Mutating a minibinder against a Paraburkholderia tautomerase family protein

The starting design was an 82-residue minibinder that laid one strand alongside a strand of its target, a tautomerase family protein from Paraburkholderia, and rested a helix against a target helix.

Target sequence: MPIVTIQVTREGSKPGNDSVTADEKAKLIEGVSQLLLDVLNKPLDATFVVIQEVEKENWGWGGLPVDAYRKQRALKPD

Starting binder: SIRLRADADQRRIIRVEIYDADTGVTLTILVQADGEVSITITSPKPLSAEERRKYKEVLIRLAELVFDALGITFADRTIVLQ

Here is the predicted structure of the unmutated complex.
């Protein structure tokens, strides 16, 4: 029984849209379930997929919210 | 060695974990904030060469799926898993 967790930062691909689209989610769910069937012979009805959209402020890296840490790393010499 | 890197304009951070409850194996792909991709296989028991090959194939196909579905492009696509 595969249990699939997909975590992605909430960032839109279109103006005024700050989220992962329904089409993107459907592609991920169908695609990961099918590849597990094709390669590992995992039945579709035994595969579970959860997609978690994570606000950037809720994503930590280096002890900071991710965008703050990206800025800090970009300012690092060498 | 592996050099898999998303393009500079990519801002999404993505973590995919596949837990295989039948074997206890965990497969993880992380697309980091700087575009670097980390790929791991964690197993409670040693994997045979064939098992490792199949899990590597899953990880490669998973990476392709994630990147295509979310519109991620790569500057470097050489993947070597050990």
């Amino acid at each position: 029984m595969p249990i699939v967790t997909i975590q992605v930062t909430r960032e839109g691909s279109k103006p005024g849209n700050d989220s992962v689209t329904a089409d993107e989610k459907a592609k991920l769910i169908e695609g990961v379930s099918q590849l597990l069937l094709d390669v590992l012979n995992k039945p579709l009805d035994a595969t579970f997929v959860v997609i978690q959209e994570v606000e950037k402020e809720n994503w930590g890296w280096g002890g900071l919210p991710v965008d703050a840490y990206r800025k800090q790393r970009a300012l690092k010499p060498d | 060695s592996i050099r898999l890197r998303a393009d500079a304009d990519q801002r999404r951070i993505i973590r995919v974990e596949i837990y295989d409850a039948d074997t206890g194996v965990t497969l993880t792909i992380l697309v980091q904030a700087d575009g670097e991709v980390s790929i791991t296989i964690t197993s409670p028991k040693p994997l045979s060469a064939e098992e490792r090959r199949k899990y590597k194939e899953v990880l490669i196909r998973l990476a392709e799926l994630v990147f295509d579905a979310l519109g991620i492009t790569f500057a470097d696509r050489t993947i070597v898993l050990q």

Binder residues 13, 15, 17, 19 and 21 formed a ladder of backbone hydrogen bonds with target T9, Q7, T5, I3 and M1. Between the rungs, the binder's I14, V16 and I18 met the target's V8, I6 and V4, while its helix covered a largely nonpolar stretch from target L28 to L40.

All structures and effects on binding here are a model's predictions, presumably reasonable but never measured. Each variant was built on the best design so far, the reference, and compared with it.

The first variant paired A21F with D34V, and predicted affinity was essentially unchanged. The phenylalanine kept alanine's contacts with target M1 and also reached I3, while the valine gave up aspartate's salt bridge to target R73 and its contact with W61. The two changes may have cancelled, or both may have mattered little.

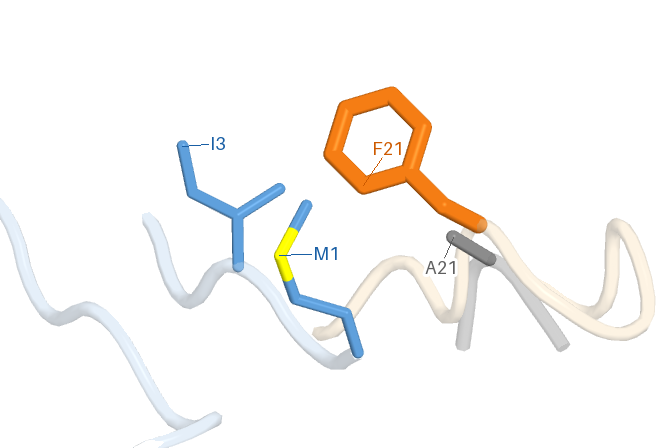
A21F beside target M1 and I3, with the old side chain gray, the new one orange and target residues blue. Only one of the repeated predictions is pictured each time, with dashes for its possible hydrogen bonds; the text counts only contacts that most of the models share.

V58A and L70M, both in the binder helix, were together predicted to be neutral. The smaller A58 lost target L35 but still touched V39 and L40, and M70 traded target E24 for V20 while keeping L28. Both positions stayed nonpolar, which probably suited this surface.

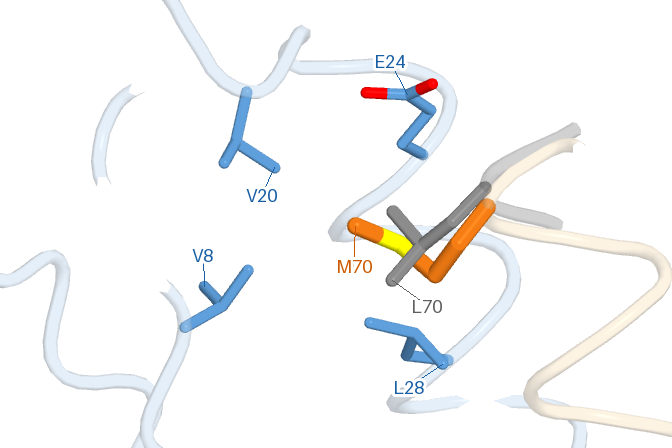
L70M among target V8, V20, E24 and L28.

With A33G and K54A, predicted binding stayed about the same. Binder A33 had rested against target W61 and R70, and binder K54 against target L40. Their shorter replacements only grazed the target, suggesting that neither original side chain contributed much.

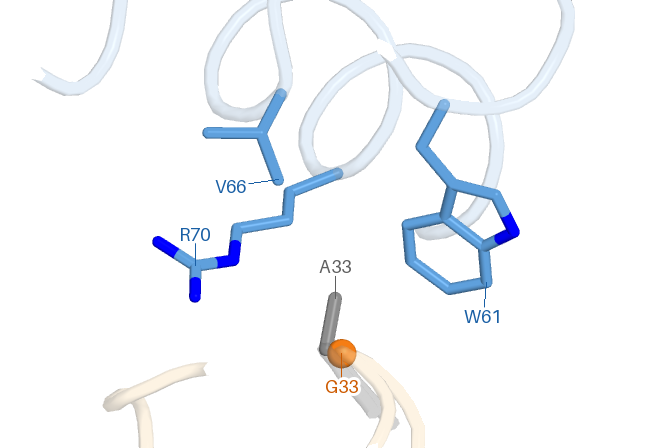
A33G near target W61, V66 and R70.

Combining R11H with Y55M made no appreciable difference to predicted affinity. Histidine relieved the binder loop of a positive charge near target K56 and R70 and kept the backbone hydrogen bond to R70. Methionine took over tyrosine's contact with target L40. Easing the apparent repulsion was not enough in this pairing.

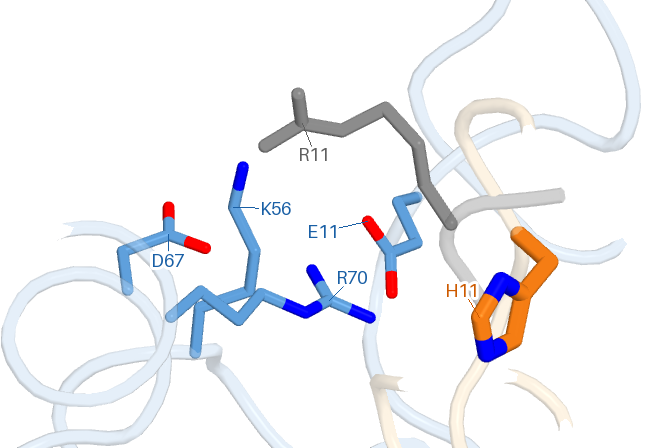
R11H with target E11, K56, D67 and R70.

Next came I14Q and I18N, and predicted binding was far weaker. Glutamine still lay against target V8, and asparagine against target V4 and L36, but polar amides now stood where hydrocarbon had been. Burying them without good hydrogen bond partners was probably costly. Binder R12 also lost its salt bridge to target E24 and its hydrogen bond to target E11. Neither mutation could be blamed individually.

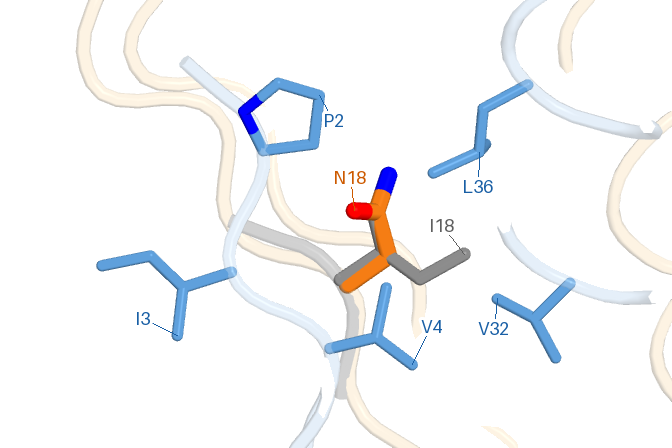
I18N amid target P2, I3, V4, V32 and L36.

A33G returned alongside A69V, a combination predicted to be neutral. Glycine again loosened the contact with target W61 and R70, while valine added target E24 to alanine's neighbours, K27 and L28. Binder R12 lost the same two bonds as in the previous variant, so their loss was unlikely to explain that large drop.

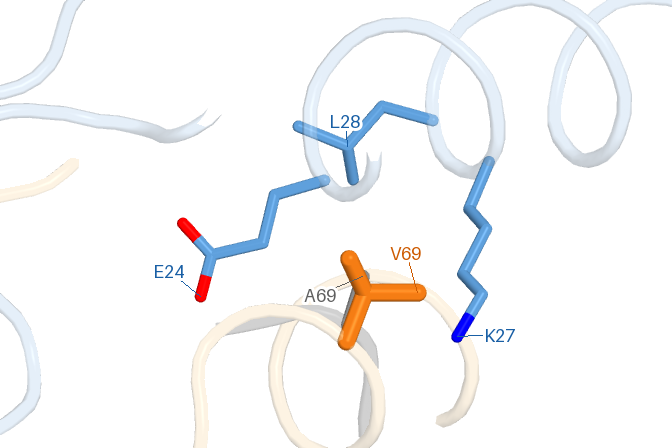
A69V facing target E24, K27 and L28.

Predicted affinity held steady with Y19F and L70S. Position 19 bonded to target I3 through its backbone, which needed no tyrosine hydroxyl. Serine gave up leucine's packing against target E24 and L28, hinting that this end of the binder helix bore little load.

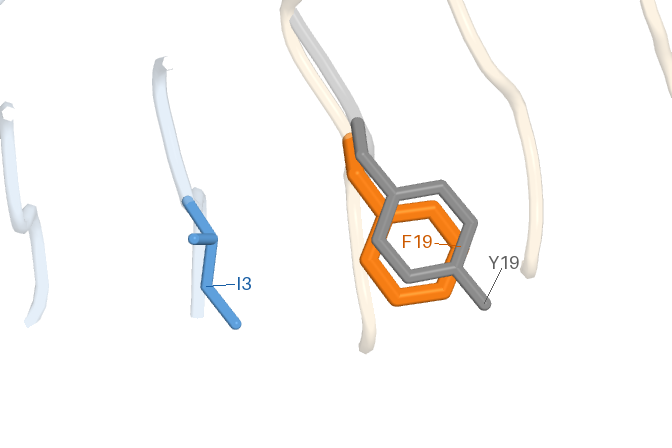
Y19F next to target I3.

The variant carrying D34L and K54I was predicted to bind about as well as the reference. Position 34 lost target W61 and the R73 salt bridge, and position 54 went from resting on target L40 to skimming V39 and L40. Neither hydrophobic replacement found a firm contact.

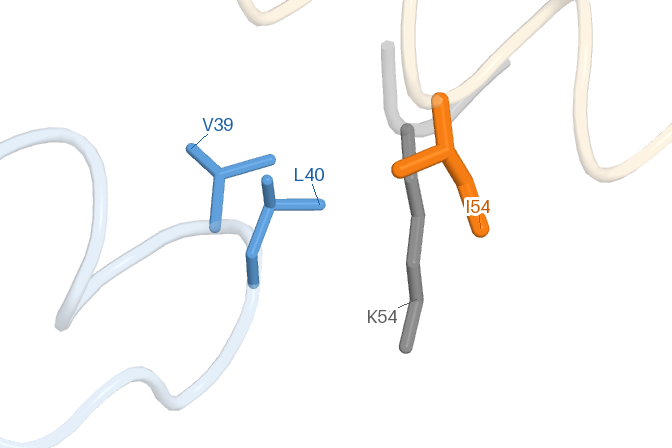
K54I near target V39 and L40.

In the binder strand, R15S and I18L left predicted binding much as it was. Serine preserved the backbone pairing with target Q7, and leucine met target V4 and L36 as isoleucine had. Unlike the earlier asparagine, leucine kept this patch nonpolar, a likely reason it was tolerated.

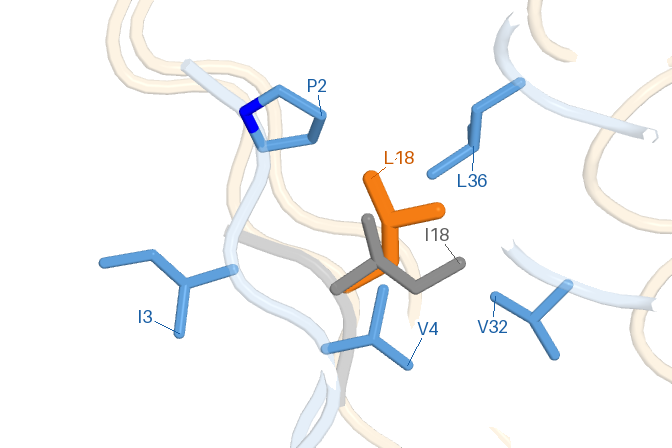
I18L amid target P2, I3, V4, V32 and L36.

With R11K and I13D, predicted affinity increased. Isoleucine had lain against target T9, W59 and V66. Aspartate kept the backbone bonds to T9 and gained a hydrogen bond to target W59 and a salt bridge to R70, though it sat near the negative target E11. Lysine made only glancing contact, shedding arginine's backbone bond to target R70 and its closeness to like charges. The new salt bridge was a plausible cause, although neither mutation was tested alone. Both were carried forward as the new reference.

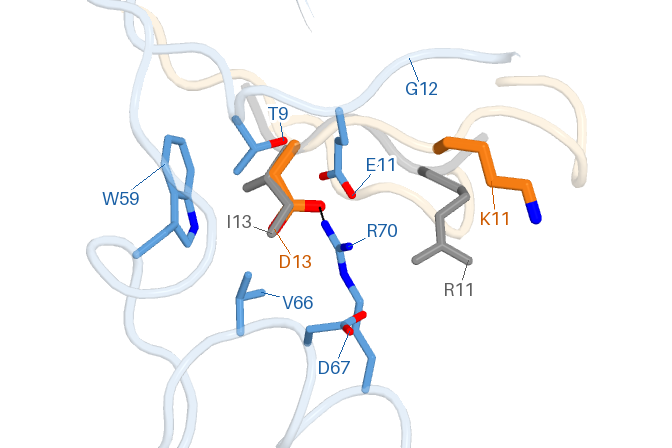
I13D and R11K with target T9, E11, G12, W59, V66, D67 and R70.

On that background, D13E and I60V were predicted to be beneficial. Glutamate, one carbon longer, retained the salt bridge to target R70 and packed along T9, W59, V66 and R70. It lost the hydrogen bond to target W59 but no longer crowded target E11. Position 60 had no lasting target contact before or after, so the extra reach at 13 seemed the likelier explanation, though an indirect effect of valine remained possible. This variant became the reference.

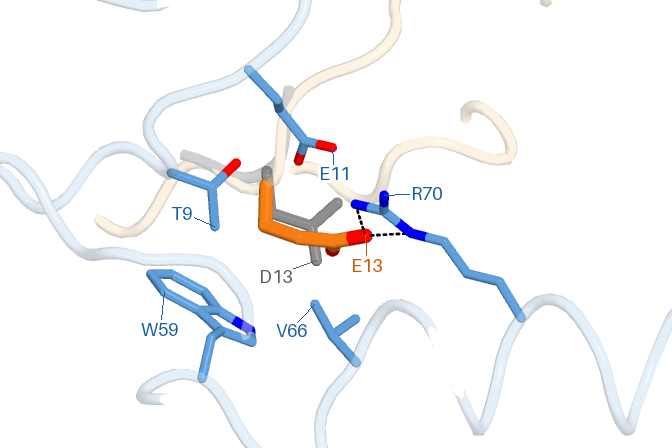
D13E among target T9, E11, W59, V66 and R70.

When I14Y was combined with E17N, predicted affinity decreased sharply. Tyrosine still touched target V8 and asparagine kept the backbone bond to target T5, so those contacts did not explain the drop. The bulky ring may have disturbed the fit nearby, since binder E13 lost its packing against target T9 and R70.

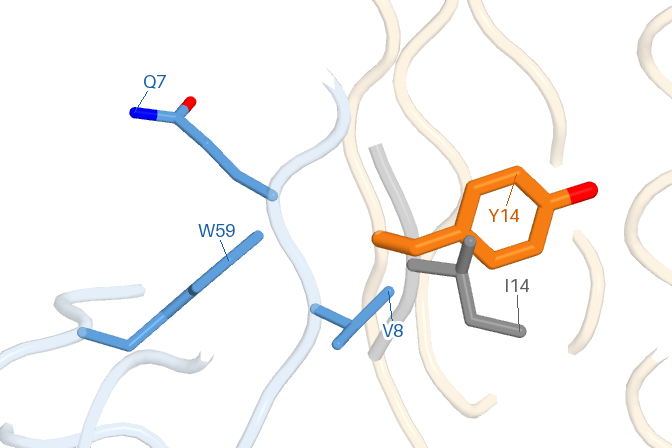
I14Y beside target Q7, V8 and W59.

A21Y with E57L had little effect on predicted binding. Tyrosine added a contact with target I3, as phenylalanine had at this position, and leucine replaced glutamate against target V39. Extra nonpolar surface at these sites appeared to offer little.

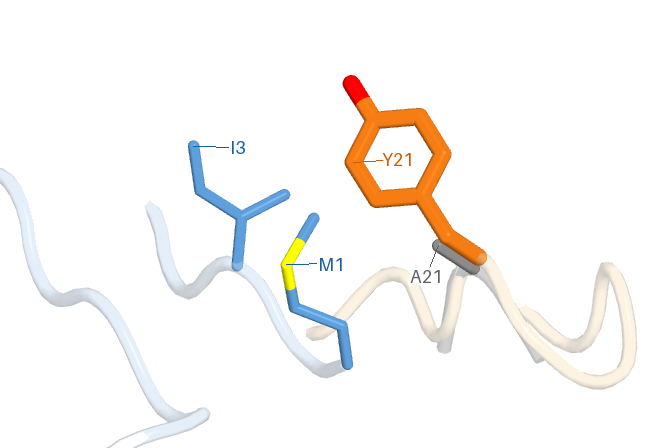
A21Y with target M1 and I3.

The pair Y19H and A21V was predicted to be neutral. Both backbone bonds, to target I3 and M1, survived, and valine also touched I3. Binder D22 lost its salt bridge to target K42 without evident cost. This end of the ladder seemed to depend more on its backbone than on these side chains.

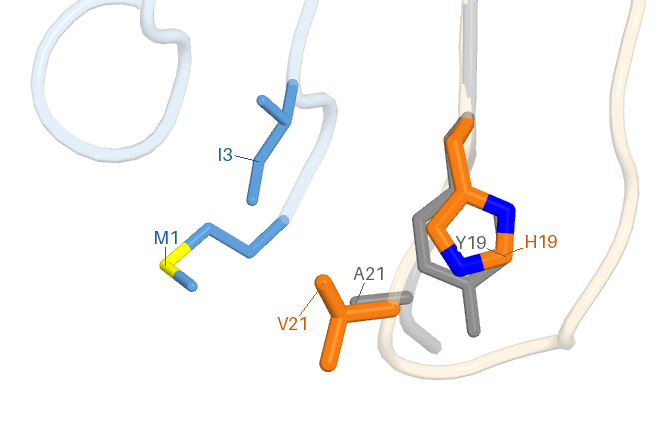
Y19H and A21V alongside target M1 and I3.

For I14F with D22W, predicted binding was weaker. Phenylalanine stayed against target V8, but the neighbouring binder E13 lost a hydrogen bond to target T9 and its packing against R70. Tryptophan gave up aspartate's bonds to target M1 and K42 and only brushed M1. Because the K42 bridge had just appeared dispensable, the ring at 14 was a reasonable suspect, but D22W could have contributed too.

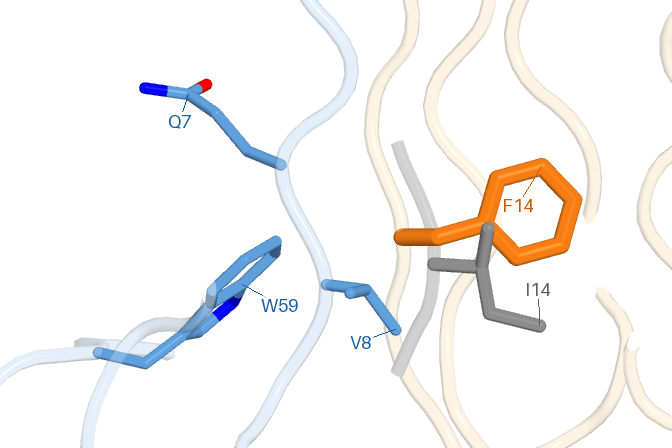
I14F beside target Q7, V8 and W59.

Y19F and A69V, previously tried with other partners, together left predicted affinity about level. Phenylalanine maintained the backbone bond to target I3, and valine extended alanine's contact with target L28 to E24 and K27. As before, the broader contact brought no clear gain.

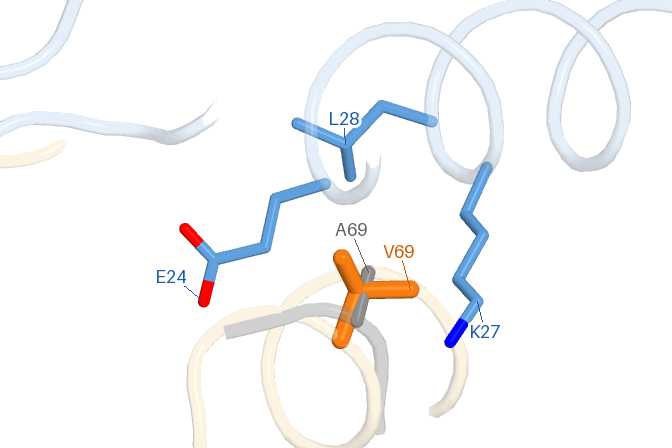
A69V against target E24, K27 and L28.

The best design overall came from the D13E and I60V variant. It differed from the start by R11K, I13E and I60V, with stronger predicted binding and a confidently modelled interface.

Final binder: SIRLRADADQKREIRVEIYDADTGVTLTILVQADGEVSITITSPKPLSAEERRKYKEVLVRLAELVFDALGITFADRTIVLQ

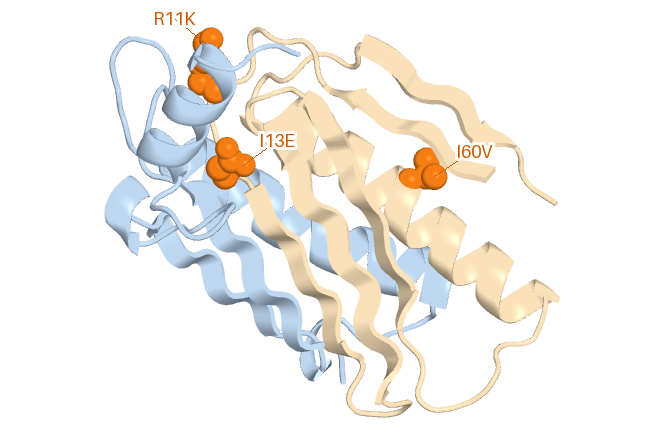
The final complex, with the target pale blue, the binder pale orange and the side chains of R11K, I13E and I60V as orange spheres.

For this target, the predictions favored a binder that paired its backbone with target M1 through T9 and placed aliphatic side chains between the rungs: isoleucine at 14, valine at 16 (never varied), and isoleucine or leucine at 18. They also favored an acid at binder position 13, preferably glutamate, within reach of target R70 and W59, here accompanied by binder K11 and V60. In the helix, binder V58 and L65 covered the target's nonpolar face, though alanine was tolerated at 58. Binder positions 19, 21, 33, 34, 54, 69 and 70 accepted substitutions without clear benefit. The changes to avoid were polar amides at 14 and 18 together and aromatic rings at 14, with caution also due for E17N and D22W, which accompanied those rings.